Target, the ATP synthase epsilon chain: MAATSALTVSVVAADKEVWSGQASIVIAKTTEGEIGILPGHEPMLALLAQGEIEVRITPLDGPKVSVSADNGFLSVENNNVAIVAALAELVS

Starting nanobody: EVQLLESGGGEVQPGGSLRLSCAASGFSVSTNDMHWYRQAPGKQREWVSTIYKDGDTFYASSVKGRFTISRDNAKNTLYLQMSSLRAEDTAVYYCAKVSYDSETGLVPVFWGQGTLVTVKP

Predicted starting complex, target first:
């Protein structure tokens, strides 16, 4: 068992934060394919797939959150997950 | 107290099939999100599939259409049905559970010991 902090997720569109919170997993479609990010994930930077894609976030407390994103990237470092896109909006 | 025990790995020819099992104890698979990961020699651990507690399933693009995640709540067991296996699927496969301790804010990740799948060239 390895204890760690939750993912700290920030989803930003243009100049505005669309969603933020703590999560147990983020699933996103990158140009390399669909990936799942759990706490403790190694550092990475990835381009989100072209076109409108769905980013799925499982908050620590509460229902699953989906964000529709277009023209963006995802970065992970020290359990910080940043999703920055030209267009993004909550889908739930 | 939480334990995960993978089994079902082995050697298989390309195009073959295997079913992996993950016997869980100390918690219920029906009320927890469950994941499969794999690690090929010299590579980082790679996400394969997730089944949410509500039953929704998701797959890495490299396995979608070939692998199926499922569970048997009565047996408290997670499964990964693998079909159309390829050499690049050779890896140690792990099941995993993420827990959340709301009092401490810590998020322990429990892993099994792994089961080796070898797809002969």
């Amino acid at each position: 068992m390895a204890a760690t902090s939750a993912l700290t997720v920030s989803v930003v569109a243009a100049d505005k934060e669309v969603w933020s919170g703590q999560a147990s997993i983020v699933i996103a479609k990158t140009t390399e394919g669909e990936i799942g990010i759990l706490p403790g994930h190694e550092p990475m930077l990835a381009l989100l797939a072209q076109g409108e894609i769905e980013v799925r976030i499982t908050p620590l407390d509460g229902p699953k959150v989906s964000v529709s994103a277009d023209n963006g990237f995802l970065s992970v470092e020290n359990n910080n997950v940043a999703i920055v896109a030209a267009l993004a909006e909550l889908v739930s | 107290e939480v334990q995960l025990l993978e089994s079902g790995g082995g050697e298989v020819q390309p195009g073959g099939s295997l079913r992996l099992s993950c016997a869980a104890s100390g918690f219920s698979v029906s009320t927890n999100d469950m994941h499969w990961y794999r690690q090929a020699p010299g590579k980082q651990r790679e996400w394969v599939s997730t089944i949410y507690k509500d039953g929704d399933t998701f797959y890495a693009s490299s396995v979608k259409g070939r692998f199926t995640i499922s569970r048997d709540n009565a047996k408290n067991t997670l499964y990964l049905q693998m079909s159309s296996l390829r050499a690049e699927d050779t890896a140690v496969y792990y099941c995993a559970k993420v827990s959340y301790d709301s009092e401490t804010g810590l998020v322990p990740v429990f892993w099994g010991q792994g089961t080796l799948v070898t797809v002969k060239p």

The site spans the target's strand residues Ile25, Ile27, Arg56 and Thr58, loops carrying Leu38, Pro39, Leu60 and Lys64, and the N-terminus. Numbering is sequential along each chain, not by an antibody scheme. Structures and outcomes are all computed, so each verdict reflects a predicted interface rather than an experiment. Mutations are made in the nanobody, always on the baseline, the best design so far.

## Variant 1

Problem. Gly105 in CDR3 grazes target Thr4, Ser5 and Ala6. What does Gly105Asn do?

Solution. It scores level with the baseline. The asparagine finds no lasting partner, suggesting that it adds little.

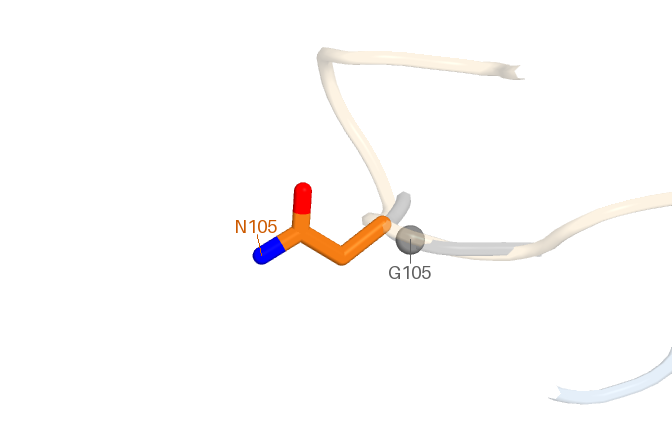
Gly105Asn, old residue gray and new orange, with no target residue (blue elsewhere) near enough to draw. Each close-up shows one of several predicted models, with close polar atoms joined by dashes; a bond that most other predictions lack is treated as absent in the text.

## Variant 2

Problem. In CDR3, Tyr100 rests on target Leu60, Leu106 on target Ala3 and Thr4, and Phe110 on target Met1. How do Tyr100Pro, Leu106Glu and Phe110Tyr fare together?

Solution. Predicted binding is about unchanged. Pro100 still meets target Leu60, while Glu106 and Tyr110 only brush the target, so the packing they replace seems dispensable.

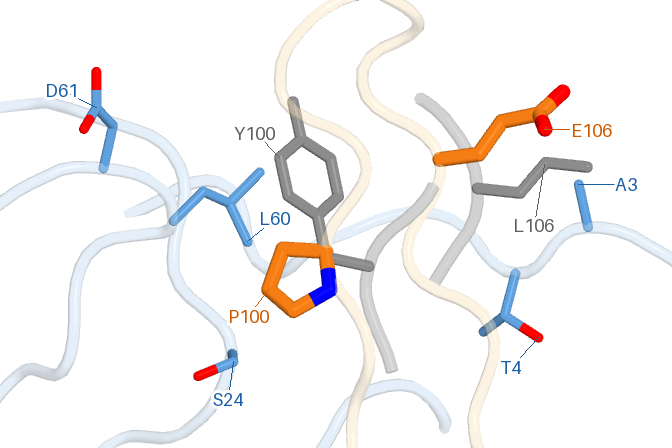
Leu106Glu and Tyr100Pro with target Ala3, Thr4 and Leu60.

## Variant 3

Problem. Val107 in CDR3 shares a backbone hydrogen bond with target Thr4 and lies against Ser5, Ala6 and Pro39. What follows from Val107Tyr?

Solution. The variant scores below the baseline and cannot be placed reliably on the target. The ring is probably too large for this space.

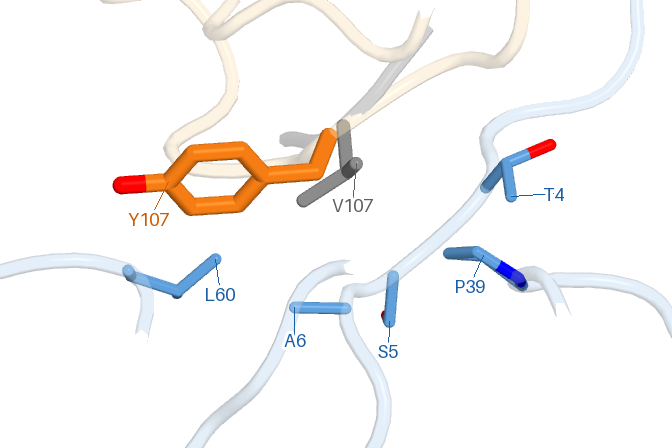
Val107Tyr with target Thr4, Ala6 and Pro39.

## Variant 4

Problem. Phe58 in CDR2 covers target Ile27 and Arg56, and Val109 in CDR3 pairs its backbone with target Ala2. What if Phe58Asn and Val109Trp accompany Val107Tyr?

Solution. This is a poorer predicted binder, with no dependable pose. Val107Tyr could account for that alone, leaving the other effects unknown.

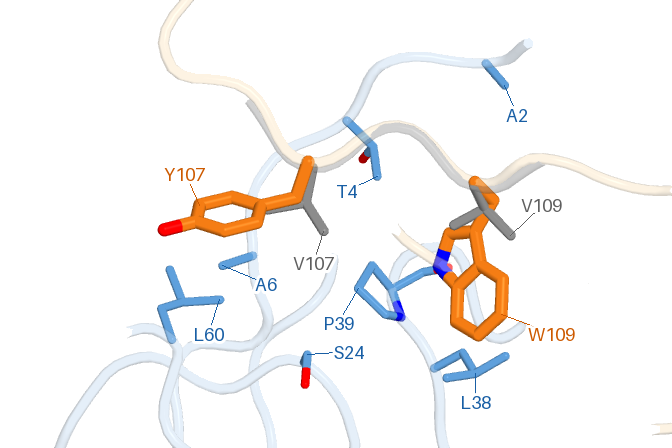
Val107Tyr and Val109Trp, laid onto the baseline's pose, with target Ala2, Thr4 and Pro39.

## Variant 5

Problem. Thr50 in CDR2 skims target Ile25, Tyr100 meets target Leu60, and Pro108 in CDR3 contacts target Met1 and Ala3. Where do Thr50Phe, Tyr100His and Pro108Trp leave the design?

Solution. It scores below the baseline, and its placement is uncertain. Two new bulky rings may crowd the interface, but no mutation is isolated.

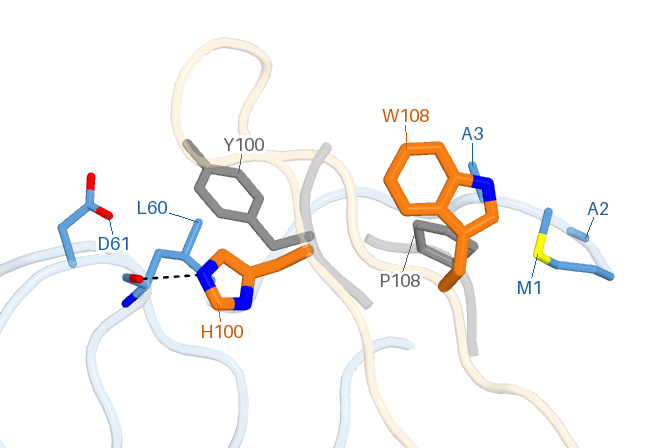
Pro108Trp and Tyr100His with target Met1, Ala3 and Leu60.

## Variant 6

Problem. Tyr52 in CDR2 touches target Ile27 and Lys64 and hydrogen-bonds to target Thr58. What comes of combining Tyr52Asp, Phe58Ser and Phe110Tyr?

Solution. The result is roughly a tie. Asp52 forms a salt bridge with target Lys64 as binder Asp54 loses its own. Ser58 hardly reaches the target and Tyr110 disengages, but binder Trp111 gains target Leu38. Gains may offset losses.

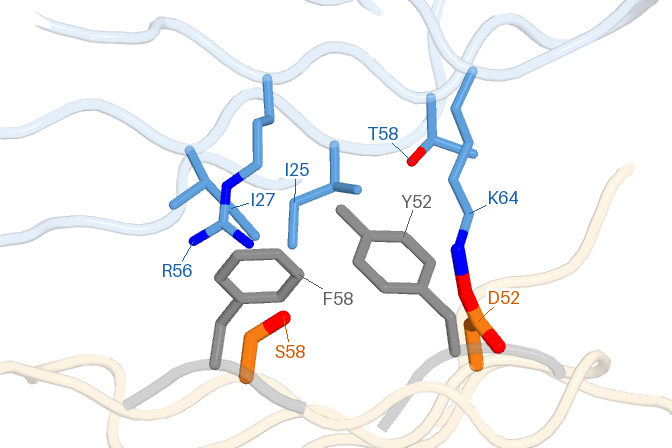
Tyr52Asp and Phe58Ser with target Ile27, Arg56 and Lys64.

## Variant 7

Problem. Lys53 in CDR2 has no stable target contact. What does Lys53Asp do?

Solution. It scores above the baseline and is carried forward. Binder Asp53 and Asp33 now form salt bridges with target Lys64, taking over from binder Asp54 and Asp56. Asp33 also hydrogen-bonds to target Thr58, and Thr50 settles against target Ile25. Reversing the charge near Lys64 likely turns repulsion into attraction.

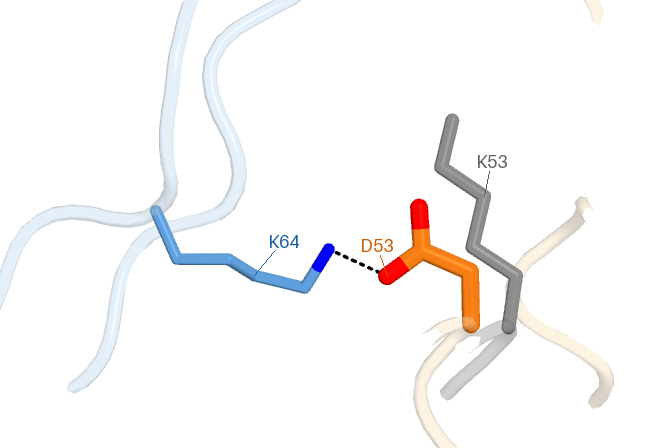
Lys53Asp with target Lys64.

## Variant 8

Problem. Asp53 pairs with target Lys64, while Tyr100 and Val107 now both touch target Leu60. How do Asp53Asn, Tyr100Asn and Val107Ser fare together?

Solution. They score about even with the baseline, which stays. Asn53 hydrogen-bonds to target Lys64, Asn100 retains Leu60, and Ser107 keeps target Thr4 and Ala6. New hydrogen bonds to the target backbone at Gly36 and Ala6 may compensate for the lost salt bridge and Ala2 bond.

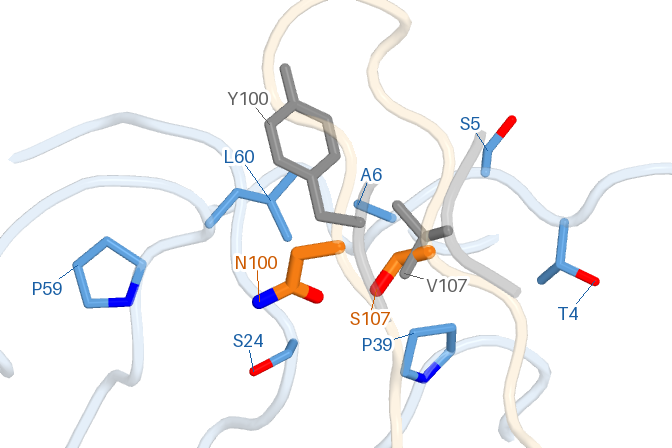
Val107Ser and Tyr100Asn with target Thr4, Ala6 and Leu60.

## Variant 9

Problem. Ser102 in CDR3 lacks a consistent target partner. What is the effect of Ser102Pro?

Solution. The score hardly moves, and the baseline stands. Proline can stiffen a loop, but here it makes no lasting contact either.

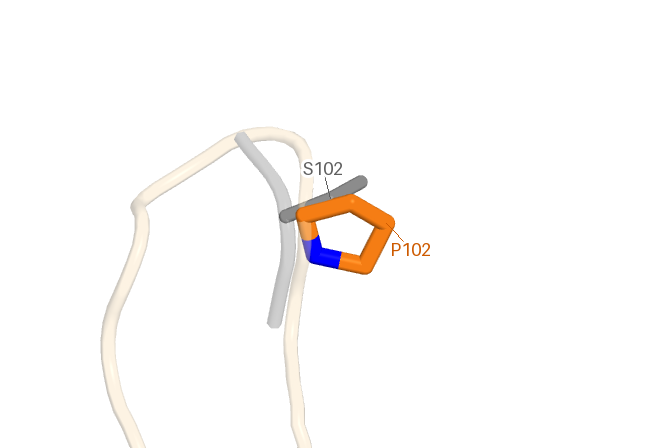
Ser102Pro, with no target residue close enough to show.

## Variant 10

Problem. Tyr52 now lies against target Ile27 and Lys64. How does Tyr52Asp do alone?

Solution. It gives a poorer predicted binder. Binder Asp52 and Asp56 gain salt bridges to target Arg56, but position 52 loses target Ile27 and Thr50 loses target Ile25. Hydrophobic cover seems worth more here than added charge. The tie in variant 6 involved other mutations and a baseline without the neighboring Asp53.

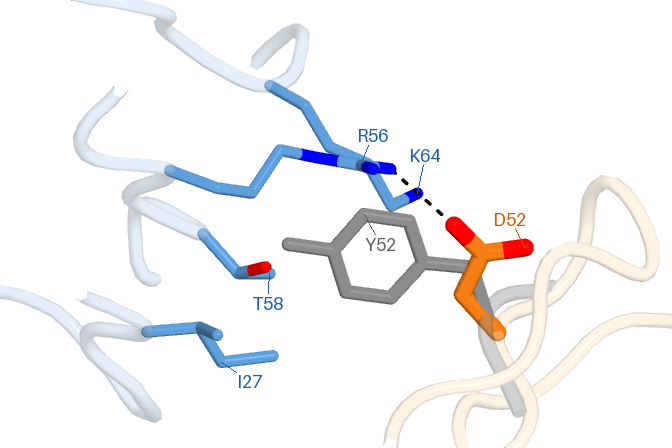
Tyr52Asp with target Ile27, Arg56 and Lys64.

## Variant 11

Problem. Asp33 in CDR1 engages target Thr58 and Lys64. What happens with Asp33Tyr?

Solution. The design scores far below the baseline, without a trustworthy pose. Tyrosine cannot supply the salt bridge, and its bulk probably disrupts this polar cluster.

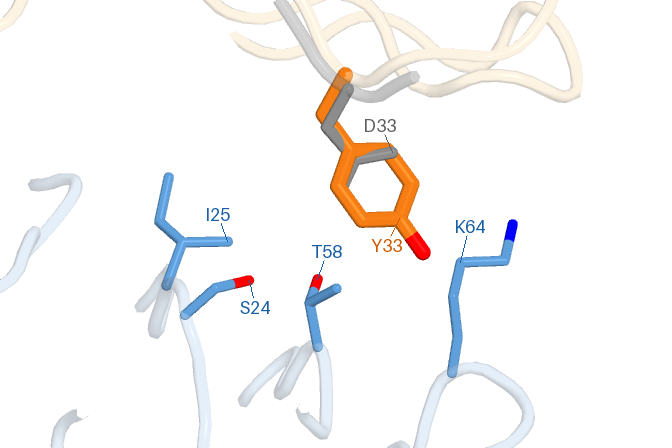
Asp33Tyr with target Thr58 and Lys64.

## Variant 12

Problem. Thr50 sits on target Ile25 and Ile27, Tyr52 spans Ile27 and Lys64, and Asp53 pairs with Lys64. What do Thr50Met, Tyr52Leu and Asp53Tyr yield?

Solution. They yield a far poorer predicted binder whose position is unresolved. Lost charge and altered packing are both plausible causes.

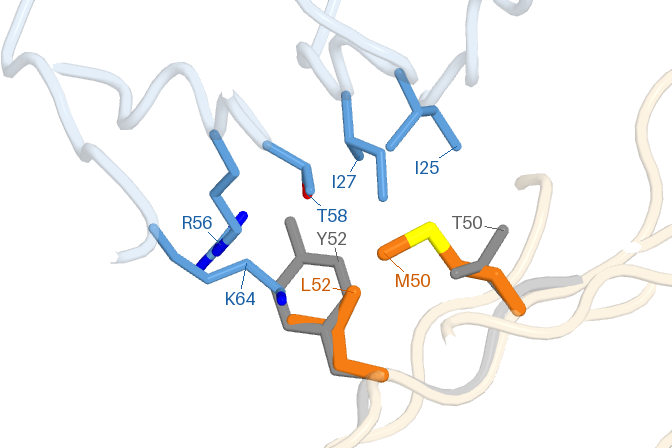
Tyr52Leu and Thr50Met, laid onto the baseline's pose, with target Ile25, Ile27 and Lys64.

## Variant 13

Problem. Thr50 faces the target's hydrophobic Ile25 and Ile27. How does Thr50Phe fare by itself?

Solution. It falls far below the baseline, and no reliable complex emerges. Although phenylalanine suits isoleucines chemically, there is probably room only for a small side chain.

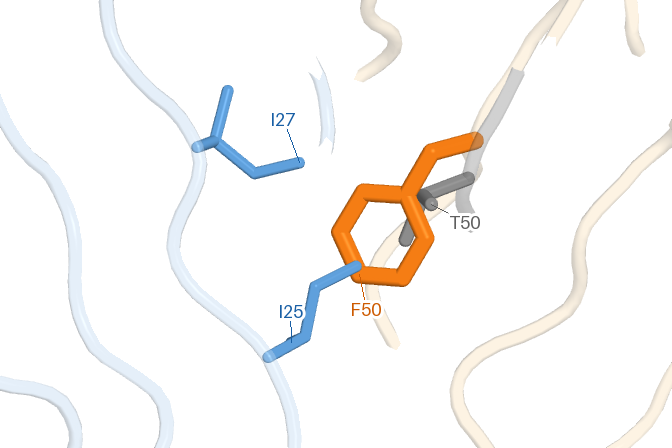
Thr50Phe with target Ile25 and Ile27.

## Variant 14

Problem. Val98 in CDR3 contacts target Ser24, Leu38 and Pro39, while Leu106 and Pro108 now just graze the target's N-terminus. What of Val98Tyr, Leu106Tyr and Pro108Val?

Solution. Predicted binding is far poorer, with no settled pose. Crowding at position 98 is a reasonable guess, though untested alone.

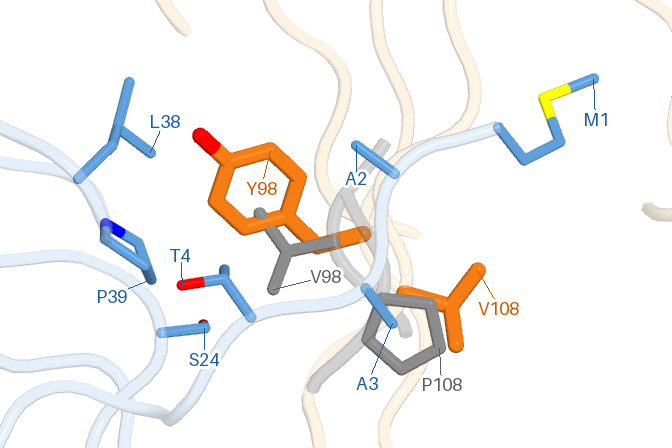
Val98Tyr and Pro108Val with target Ala3, Ser24, Leu38 and Pro39.

## Variant 15

Problem. Binder Phe58 leans on target Ile27 and Arg56. What does Phe58Gln change?

Solution. The variant scores below the baseline. Glutamine reaches both residues, but Thr50 and Tyr52 lose target Ile27, and Asp33 loses its bond to target Thr58. The ring may help seat its neighbors.

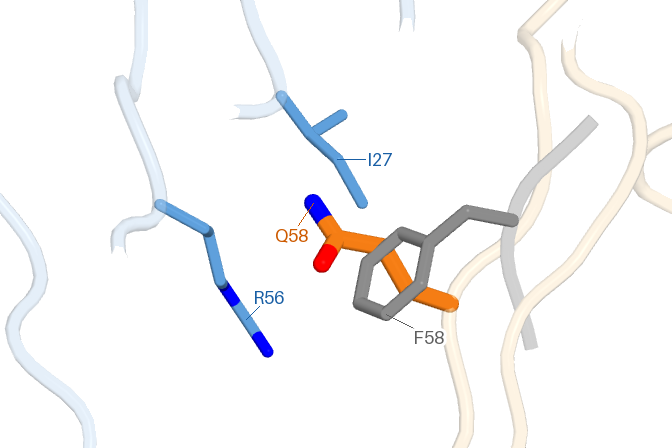
Phe58Gln with target Ile27 and Arg56.

## Variant 16

Problem. Against the same target Ile27 and Arg56, how does Phe58Tyr compare?

Solution. It is also a poorer predicted binder. Tyrosine keeps the packing and hydrogen-bonds to target Arg56, yet Asp33 loses its bond to target Thr58 and binder His35 loses target Ile25. Accommodating the hydroxyl may shift the interface.

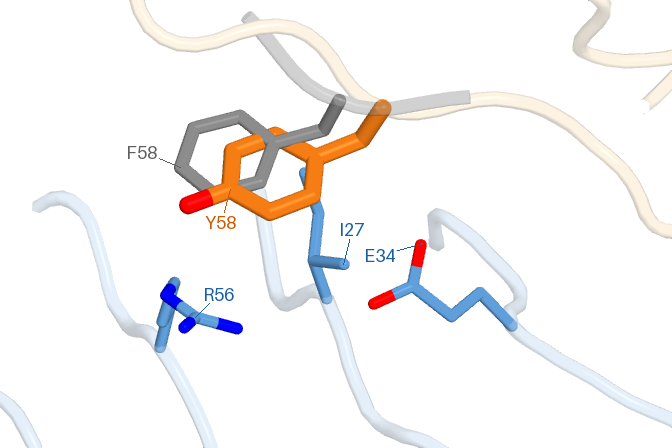
Phe58Tyr with target Ile27, Glu34 and Arg56.

## Variant 17

Problem. Val107 touches target Ser5, Ala6 and Leu60, Val109 touches target Pro39, and their backbones bond to target Thr4 and Ala2 respectively. Ser102 has no steady partner. What do Ser102Pro, Val107Ala and Val109Met do together?

Solution. This variant scores far above the baseline and replaces it. Ala107 rests on target Ala6 and Leu60, Met109 takes over target Leu38 from binder Tyr37 and Val98, and Trp111 replaces Phe110 on target Met1. Both backbone bonds disappear. Better hydrophobic fit may explain the gain. Ser102Pro was neutral alone, which points toward the other mutations without separating them.

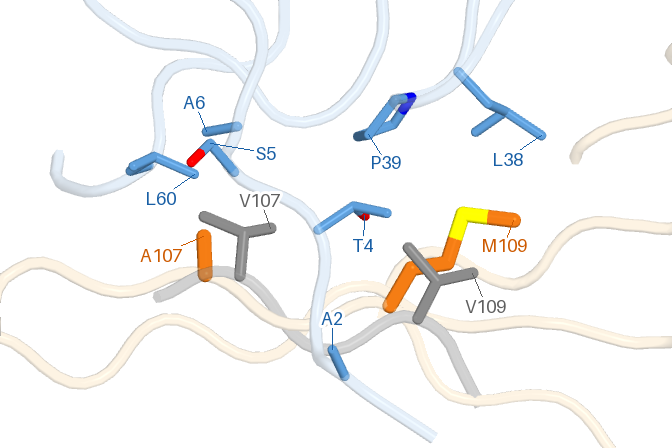
Val107Ala and Val109Met with target Ala6, Leu38 and Leu60.

## What the target wants

The best design is variant 17, carrying Lys53Asp, Ser102Pro, Val107Ala and Val109Met: EVQLLESGGGEVQPGGSLRLSCAASGFSVSTNDMHWYRQAPGKQREWVSTIYDDGDTFYASSVKGRFTISRDNAKNTLYLQMSSLRAEDTAVYYCAKVSYDPETGLAPMFWGQGTLVTVKP

It scores far above the start, and its interface is predicted with moderate confidence.

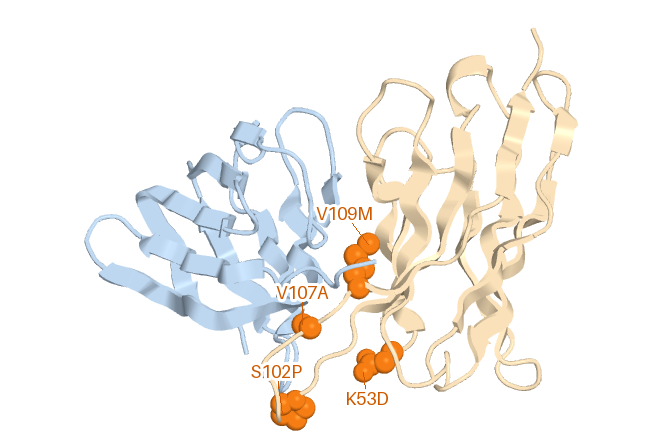
The final complex, target pale blue and binder pale orange, with side chains that differ from the start as orange spheres.

The predictions favor aspartates at binder positions 33 and 53, facing target Lys64, although Asn53 is tolerated in combination. Over target Ile25 and Ile27, they favor a small Thr50 alongside aromatic Tyr52 and Phe58. In CDR3, they favor a small residue at 107 near target Ala6, together with a flexible, hydrophobic methionine at 109 against target Leu38. Binder positions 100, 102, 105 and 110 appear more forgiving.

They disfavor lysine at 53, large rings at 33, 50 and 107, and trading the fit of Tyr52 or Phe58 for a polar bond to target Arg56.